Refining a nanobody against an ANTAR domain-containing protein

The target was an ANTAR domain-containing protein from Rhodospirillales, or possibly one domain of it. Its site was a mostly helical surface where a patch of leucines lay among charged side chains.

Target sequence: MPVDPAQVFRTATDLLRRHGRLAVELAEEEVQSVARAGDLPALDLALLVLTEIERHQGRSSTPVT

Starting nanobody: QVQLVESGGGVVQPGRSLRLSCAASGFTSGIIYMGWYRQAPGKQRELVARIYFRVPQTNYADSVKGRFTISRDNSKNTMYLQMNSLKPEDTAVYYCAAYVPLLLAGGSDHWGQGTQVTVSS

Predicted complex (target, then binder):
Amino acid sequence: MPVDPAQVFRTATDLLRRHGRLAVELAEEEVQSVARAGDLPALDLALLVLTEIERHQGRSSTPVT
Amino acid sequence: QVQLVESGGGVVQPGRSLRLSCAASGFTSGIIYMGWYRQAPGKQRELVARIYFRVPQTNYADSVKGRFTISRDNSKNTMYLQMNSLKPEDTAVYYCAAYVPLLLAGGSDHWGQGTQVTVSS
């Protein structure tokens, strides 16, 4: 069940390095592709990669206090 | 504070239905999936059903396919398990779980307290 955090980090970092601001779109396309294939382990990885890229590009709120 | 609160468990006769609810709160980033797991006495906890939040994907244990349906209500941040045609073998503590991203690029499970479902005549 647990996805390897290092794999998530490497994949997200590679997409960001190679594609910059387009990394989110590419990660979204990968999510759709693996979902269509029904590959649930790949889907878990793809979703974590997408979430990491979204976090990096400032898509999360930061709590104040 | 992340919180998962189950409800809807009870004692029912075979062939009847129950609906479990799980209210999720405190999640600020994207939930990957939520699911129901169950544990009968003397057995290991097993996946019952899972629903993904970012894609229209669900997954069911073979033993419940066609009888149980997992769903969610985005407006209430609540997940449900409709359990039809209940059998004594479905007797277990049912746990709500959520799989969410961690700061270090992995995922982690969060668990509710469990709700008892007992199917007996």

The nanobody met target Leu40, Leu43, Leu47 and Leu48 with its three binding loops, CDR1 to CDR3. Numbering runs sequentially along each chain, not by an antibody scheme. All structures and changes in binding were computed, and none was checked by experiment. Each step mutated the parent sequence, meaning the best nanobody so far.

Step 1. Phe53Ile in CDR2 came with Pro101Phe and Gly107Tyr in CDR3. Phe53 had no stable contact, Pro101 rested on target Leu48 and Thr51, and Gly107 grazed that leucine. Predicted affinity decreased sharply. No reliable pose emerged, perhaps because two new rings disturbed the shape of CDR3.

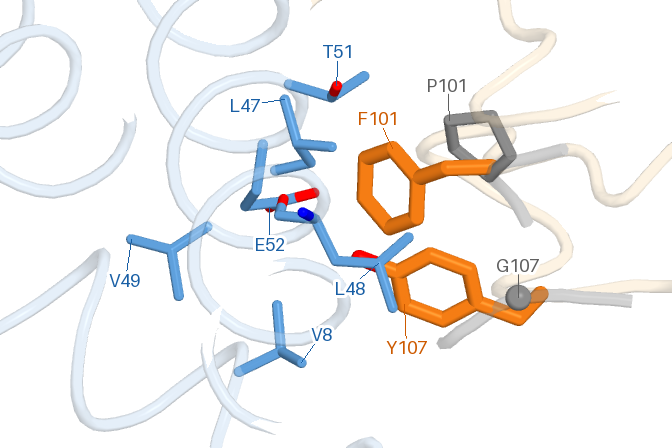
Pro101Phe and Gly107Tyr overlaid on the parent's pose, with old side chains gray, new ones orange, and target residues, including Leu48 and Thr51, blue. Dashes in these pictures mark polar contacts in a single prediction; only those that persist from model to model count as bonds in the text.

Step 2. Met34Ile changed a CDR1 residue with no lasting target contact. It was predicted to be neutral and was not kept. Ile34 stayed out of the interface too, which may explain the result, although binder Arg50 gained a salt bridge to target Asp44, and binder Leu102 a backbone hydrogen bond to target Arg55.

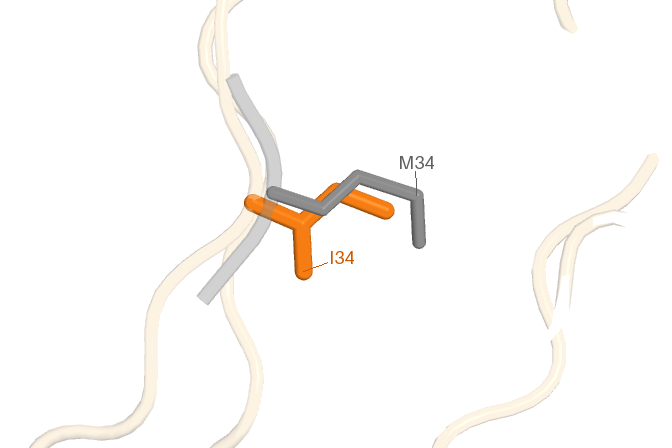
Met34Ile, with no target residue near enough to draw.

Step 3. Tyr33Leu in CDR1 joined Arg54Ala and Asn59Met in CDR2. Tyr33 brushed target Asp44, Asn59 lay against target Leu40, and Arg54 leaned on target Leu47 while pairing with target Glu54. The set was predicted to be strongly deleterious, and the complex could not be modelled confidently. Losing the arginine's salt bridge and packing was a plausible cause, though not an isolated one.

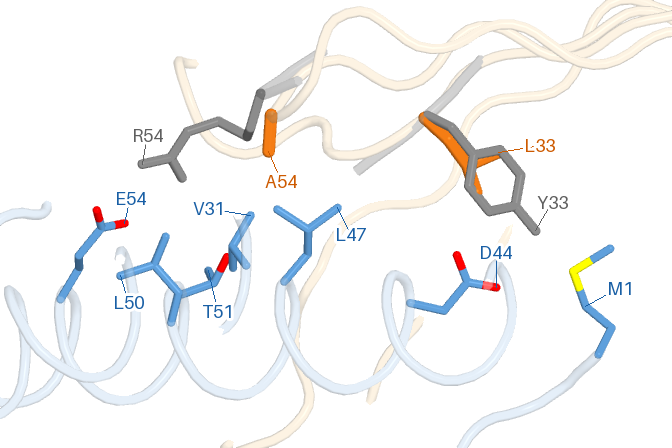
Arg54Ala and Tyr33Leu on the parent's pose, near target Asp44, Leu47 and Glu54.

Step 4. Asn59Arg replaced a CDR2 contact with target Leu40, and Leu103Asn a faint CDR3 contact with target Glu52. The pair came out behind in the prediction. Arg59 still met the leucine and Asn103 made a backbone hydrogen bond to target Arg55, so the contacts did not explain the decline.

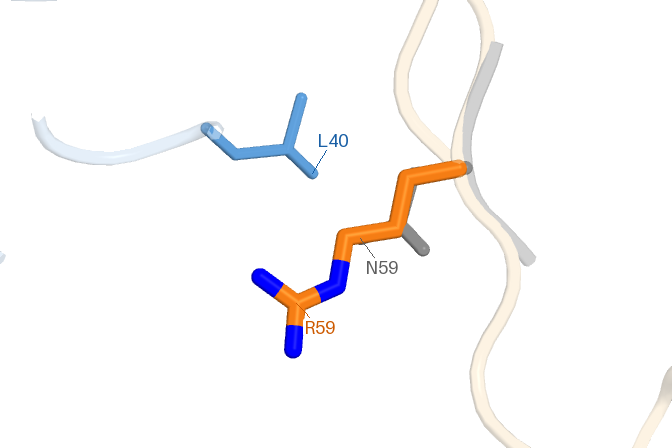
Asn59Arg beside target Leu40.

Step 5. Tyr52Trp and Val55Ala both fell in CDR2. Tyr52 covered target Leu40, Leu43, Asp44 and Leu47 and hydrogen-bonded to the aspartate, while Val55 touched target Ala35 and Leu43. These mutations were expected to hurt badly, and no dependable pose remained. Tryptophan is larger and lacks the hydroxyl, and alanine buries less surface; either could have mattered.

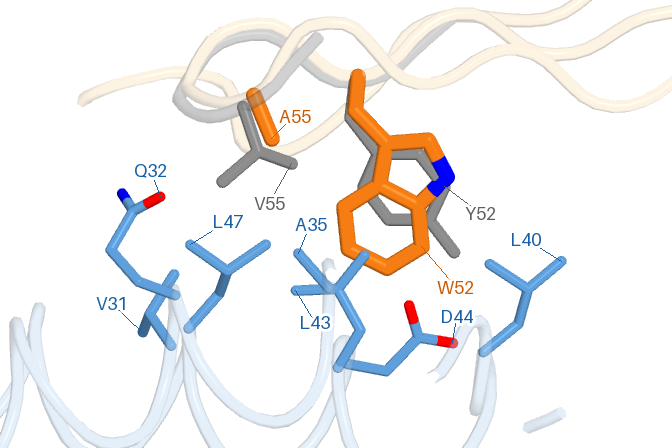
Tyr52Trp and Val55Ala on the parent's pose, near target Ala35, Leu43 and Asp44.

Step 6. Gln57Val altered a CDR2 residue lying against target Leu40 and Leu43. It was predicted to boost binding and entered the parent sequence. Val57 touched only target Leu43, suggesting that a compact nonpolar group suited this greasy surface better than an amide.

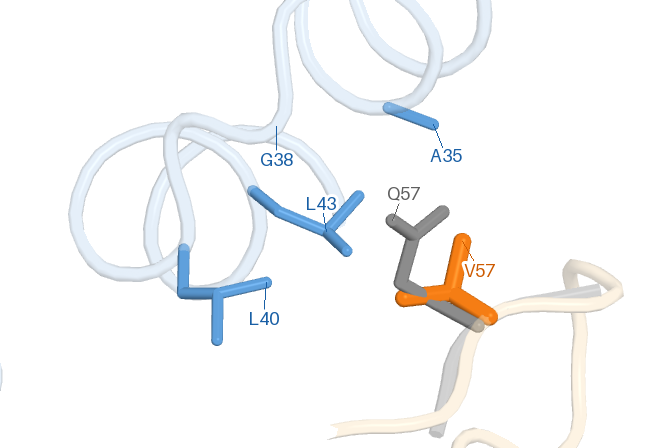
Gln57Val with target Leu40 and Leu43.

Step 7. Ile32Leu in CDR1 accompanied Arg50His in CDR2. Ile32 sat on target Leu47 and Leu48, and Arg50 just reached target Asp44. Predicted affinity decreased. Leu32 kept both leucines, but His50 made no stable contact and binder Pro101 slipped off target Leu48. Altered branching or the lost positive charge may have been responsible.

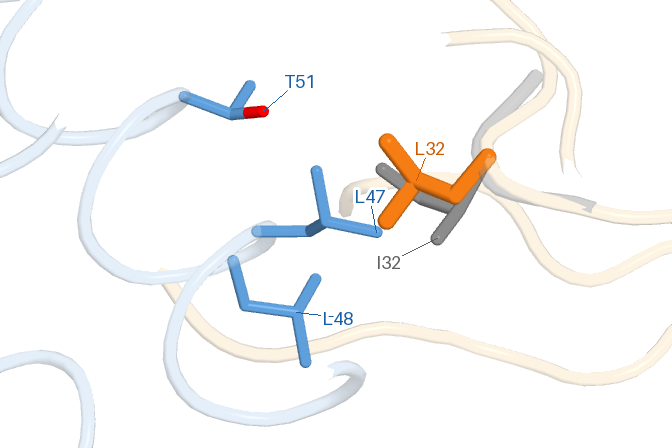
Ile32Leu with target Leu47, Leu48 and Thr51.

Step 8. Ile32Val shortened the same contact with target Leu47 and Leu48, while Gly106Pro replaced a CDR3 residue skimming target Pro5, Val8 and Leu48. This variant came out far behind in the prediction and could not be placed reliably. Valine may have left a gap, or proline may have distorted the loop.

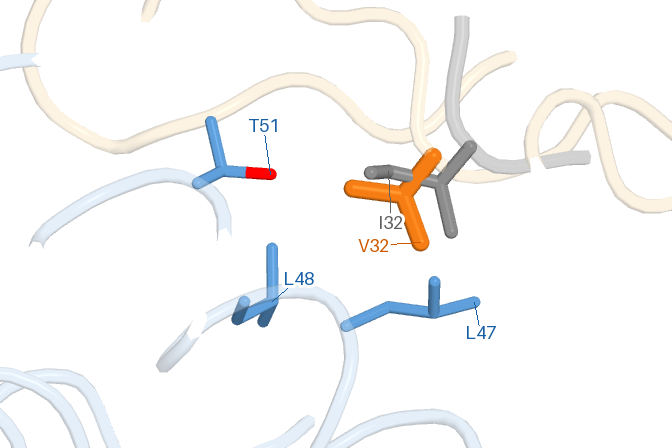
Ile32Val with target Leu47, Leu48 and Thr51.

Step 9. Ala105Asn enlarged a CDR3 residue resting on target Val8 and Phe9. Predicted affinity was essentially unchanged, and the parent sequence stood. Asn105 kept both contacts and added target Glu52; the cost of shielding its amide from water may have offset that gain.

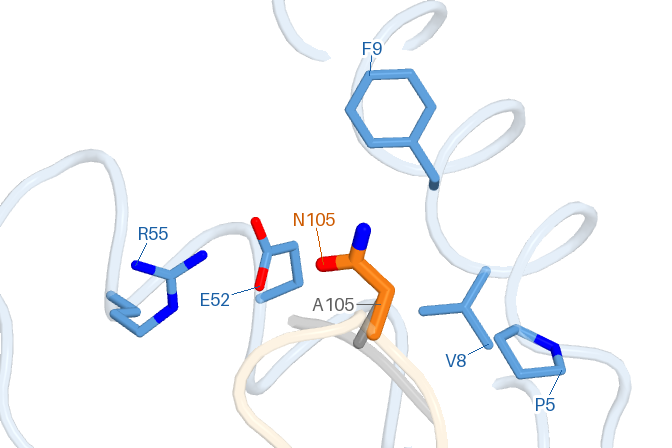
Ala105Asn with target Val8, Phe9 and Glu52.

Step 10. Tyr52Ile in CDR2 was combined with Leu104Trp and Ala105Trp in CDR3. Tyr52 held target Asp44 and three leucines, Leu104 grazed target Arg55, and Ala105 met target Val8 and Phe9. The trio was predicted to diminish binding greatly. No trustworthy pose resulted, possibly through loss of the tyrosine or crowding by the tryptophans.

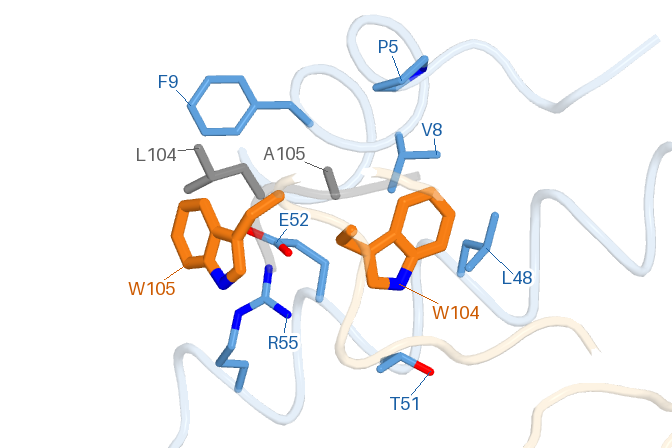
Leu104Trp and Ala105Trp on the parent's pose, near target Val8, Phe9 and Arg55.

Step 11. Thr28Leu, Asn59Leu and Gly107Ile put a hydrophobic residue in each loop. Thr28 had no stable contact, Asn59 touched target Leu40, and Gly107 brushed target Leu48. Together they were expected to hurt. Leu59 and Ile107 packed against those respective leucines, but binder Tyr52 lost target Leu40 and binder Tyr99 lost target Leu48, as though the newcomers had displaced the tyrosines.

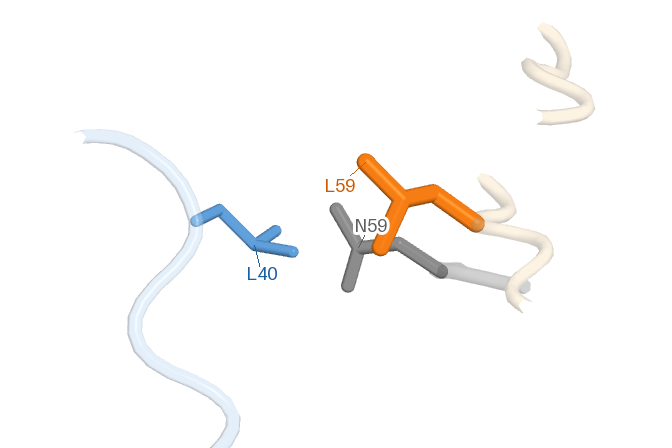
Asn59Leu beside target Leu40.

Step 12. Pro101Tyr and Gly106Ala changed CDR3, where Pro101 lay on target Leu48 and Thr51, and Gly106 skimmed target Pro5, Val8 and Leu48. The pair came out ahead in the prediction and was carried forward. Tyr101 kept the proline's contacts and added packing and hydrogen bonds with target Glu52 and Arg55. Binder Ala105 also gained a backbone hydrogen bond to that glutamate, while Ala106 touched the target only lightly. The new polar network probably helped, though neither mutation was tested alone.

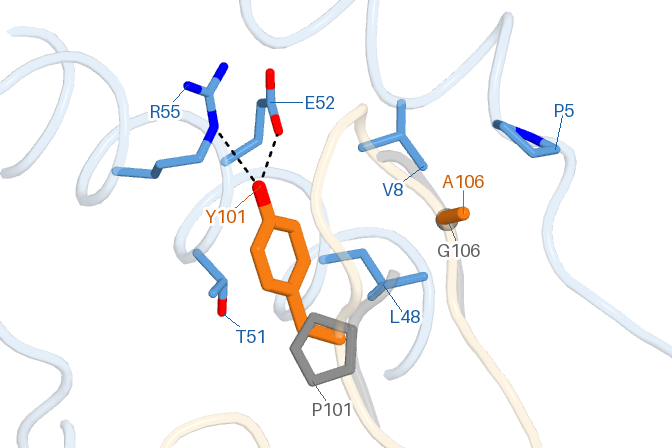
Pro101Tyr and Gly106Ala with target Pro5, Leu48, Glu52 and Arg55.

Step 13. Tyr101Phe, Ala105Gly and Ala106Gly trimmed CDR3. Tyr101 bonded to target Glu52 and Arg55, Ala105 met target Val8, Phe9 and Glu52, and Ala106 grazed target Pro5 and Leu48. Predicted affinity decreased steeply, leaving the pose uncertain. Removing the hydroxyl and loosening the loop with glycines could both have contributed.

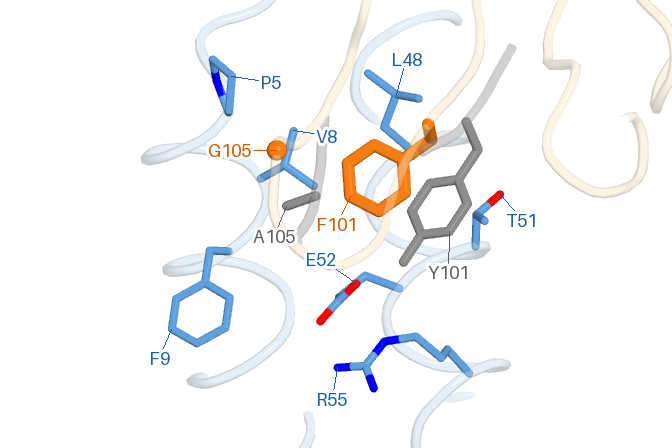
Tyr101Phe and Ala105Gly with target Val8, Phe9, Glu52 and Arg55.

Step 14. Tyr99Arg replaced a CDR3 ring lying on target Leu48. The mutation was predicted to be deleterious. Arg99 scarcely reached target Val3 and Leu48, binder Tyr101 lost that leucine, and binder Ala105 left target Val8 and Phe9. New contacts from binder Arg50 to target Asp44 and binder Ala106 to target Pro5 did not compensate. The ring probably helped seat the loop.

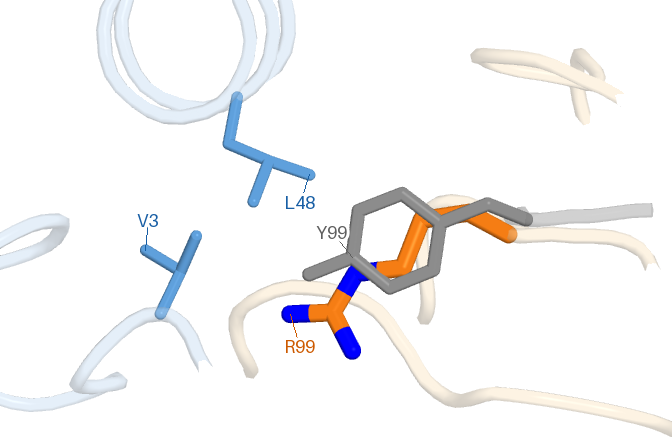
Tyr99Arg with target Val3 and Leu48.

Step 15. Phe53Ile in CDR2 returned alongside Leu103Gln and Leu104Gly in CDR3. Phe53 had no lasting contact, Leu103 now leaned on target Arg55, and Leu104 brushed target Pro5 and Glu52. Predicted affinity increased, and all three were kept. Ile53 stayed off the interface, while Gln103 retained the packing and added a hydrogen bond to target Arg55. Binder Ala106 settled on target Val3 and Pro5, as binder Ala105 lost its packing and backbone bond. An amide may suit the arginine better than leucine does, but the credit could not be divided.

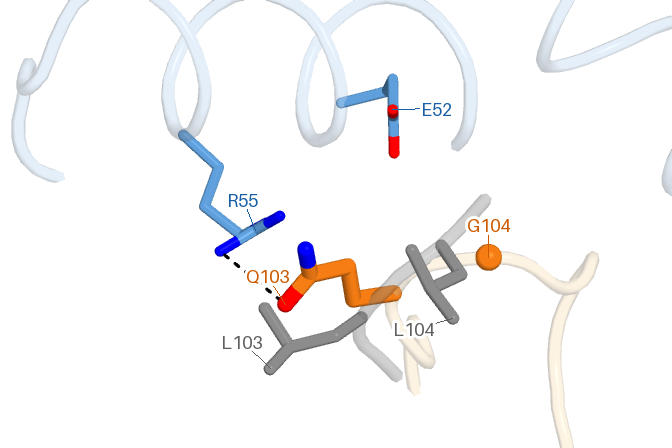
Leu103Gln and Leu104Gly with target Glu52 and Arg55.

Step 16. Ile32Trp enlarged the CDR1 contact with target Leu47 and Leu48, and Tyr101Thr shortened the CDR3 residue spanning target Leu48, Thr51, Glu52 and Arg55. The combination was expected to hurt severely, and no convincing pose was found. Tryptophan may have crowded the helix, while threonine was probably too short to reach the charged pair.

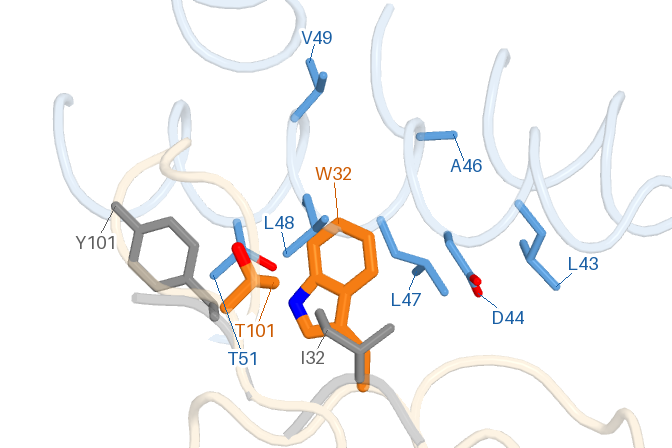
Ile32Trp and Tyr101Thr on the parent's pose, near target Leu47, Leu48 and Thr51.

The best design came from step 15 and carried Phe53Ile, Gln57Val, Pro101Tyr, Leu103Gln, Leu104Gly and Gly106Ala. It came out far ahead of the start in the prediction, with moderate confidence in its modelled interface.

Final sequence: QVQLVESGGGVVQPGRSLRLSCAASGFTSGIIYMGWYRQAPGKQRELVARIYIRVPVTNYADSVKGRFTISRDNSKNTMYLQMNSLKPEDTAVYYCAAYVYLQGAAGSDHWGQGTQVTVSS

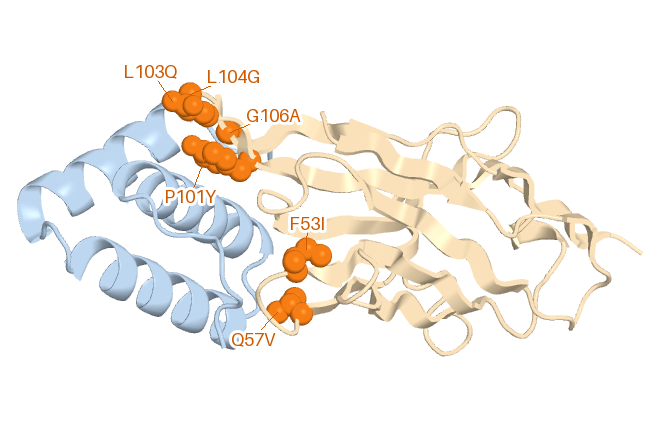
The final complex, with the target pale blue, the binder pale orange, and side chains differing from the start as orange spheres.

Against this target, the predictions favored nonpolar cover for the leucines, supplied by binder Ile32, Tyr52, Val55, Val57 and Tyr99. They also favored polar partners for the surrounding charges: binder Tyr52 for target Asp44, binder Arg54 for target Glu54, binder Tyr101 for target Glu52 and Arg55, and binder Gln103 for that same arginine. Binder Asn59 on target Leu40 and the small Ala106 against target Val3 and Pro5 completed the interface.

The predictions argued against arginine at binder position 99. They also disfavored replacing binder Ile32, Tyr52, Arg54 or Asn59, putting phenylalanine or threonine at 101, and introducing tryptophans at 104 and 105, proline at 106 or bulk at 107. Those warnings came from combined mutations, so each is less certain on its own.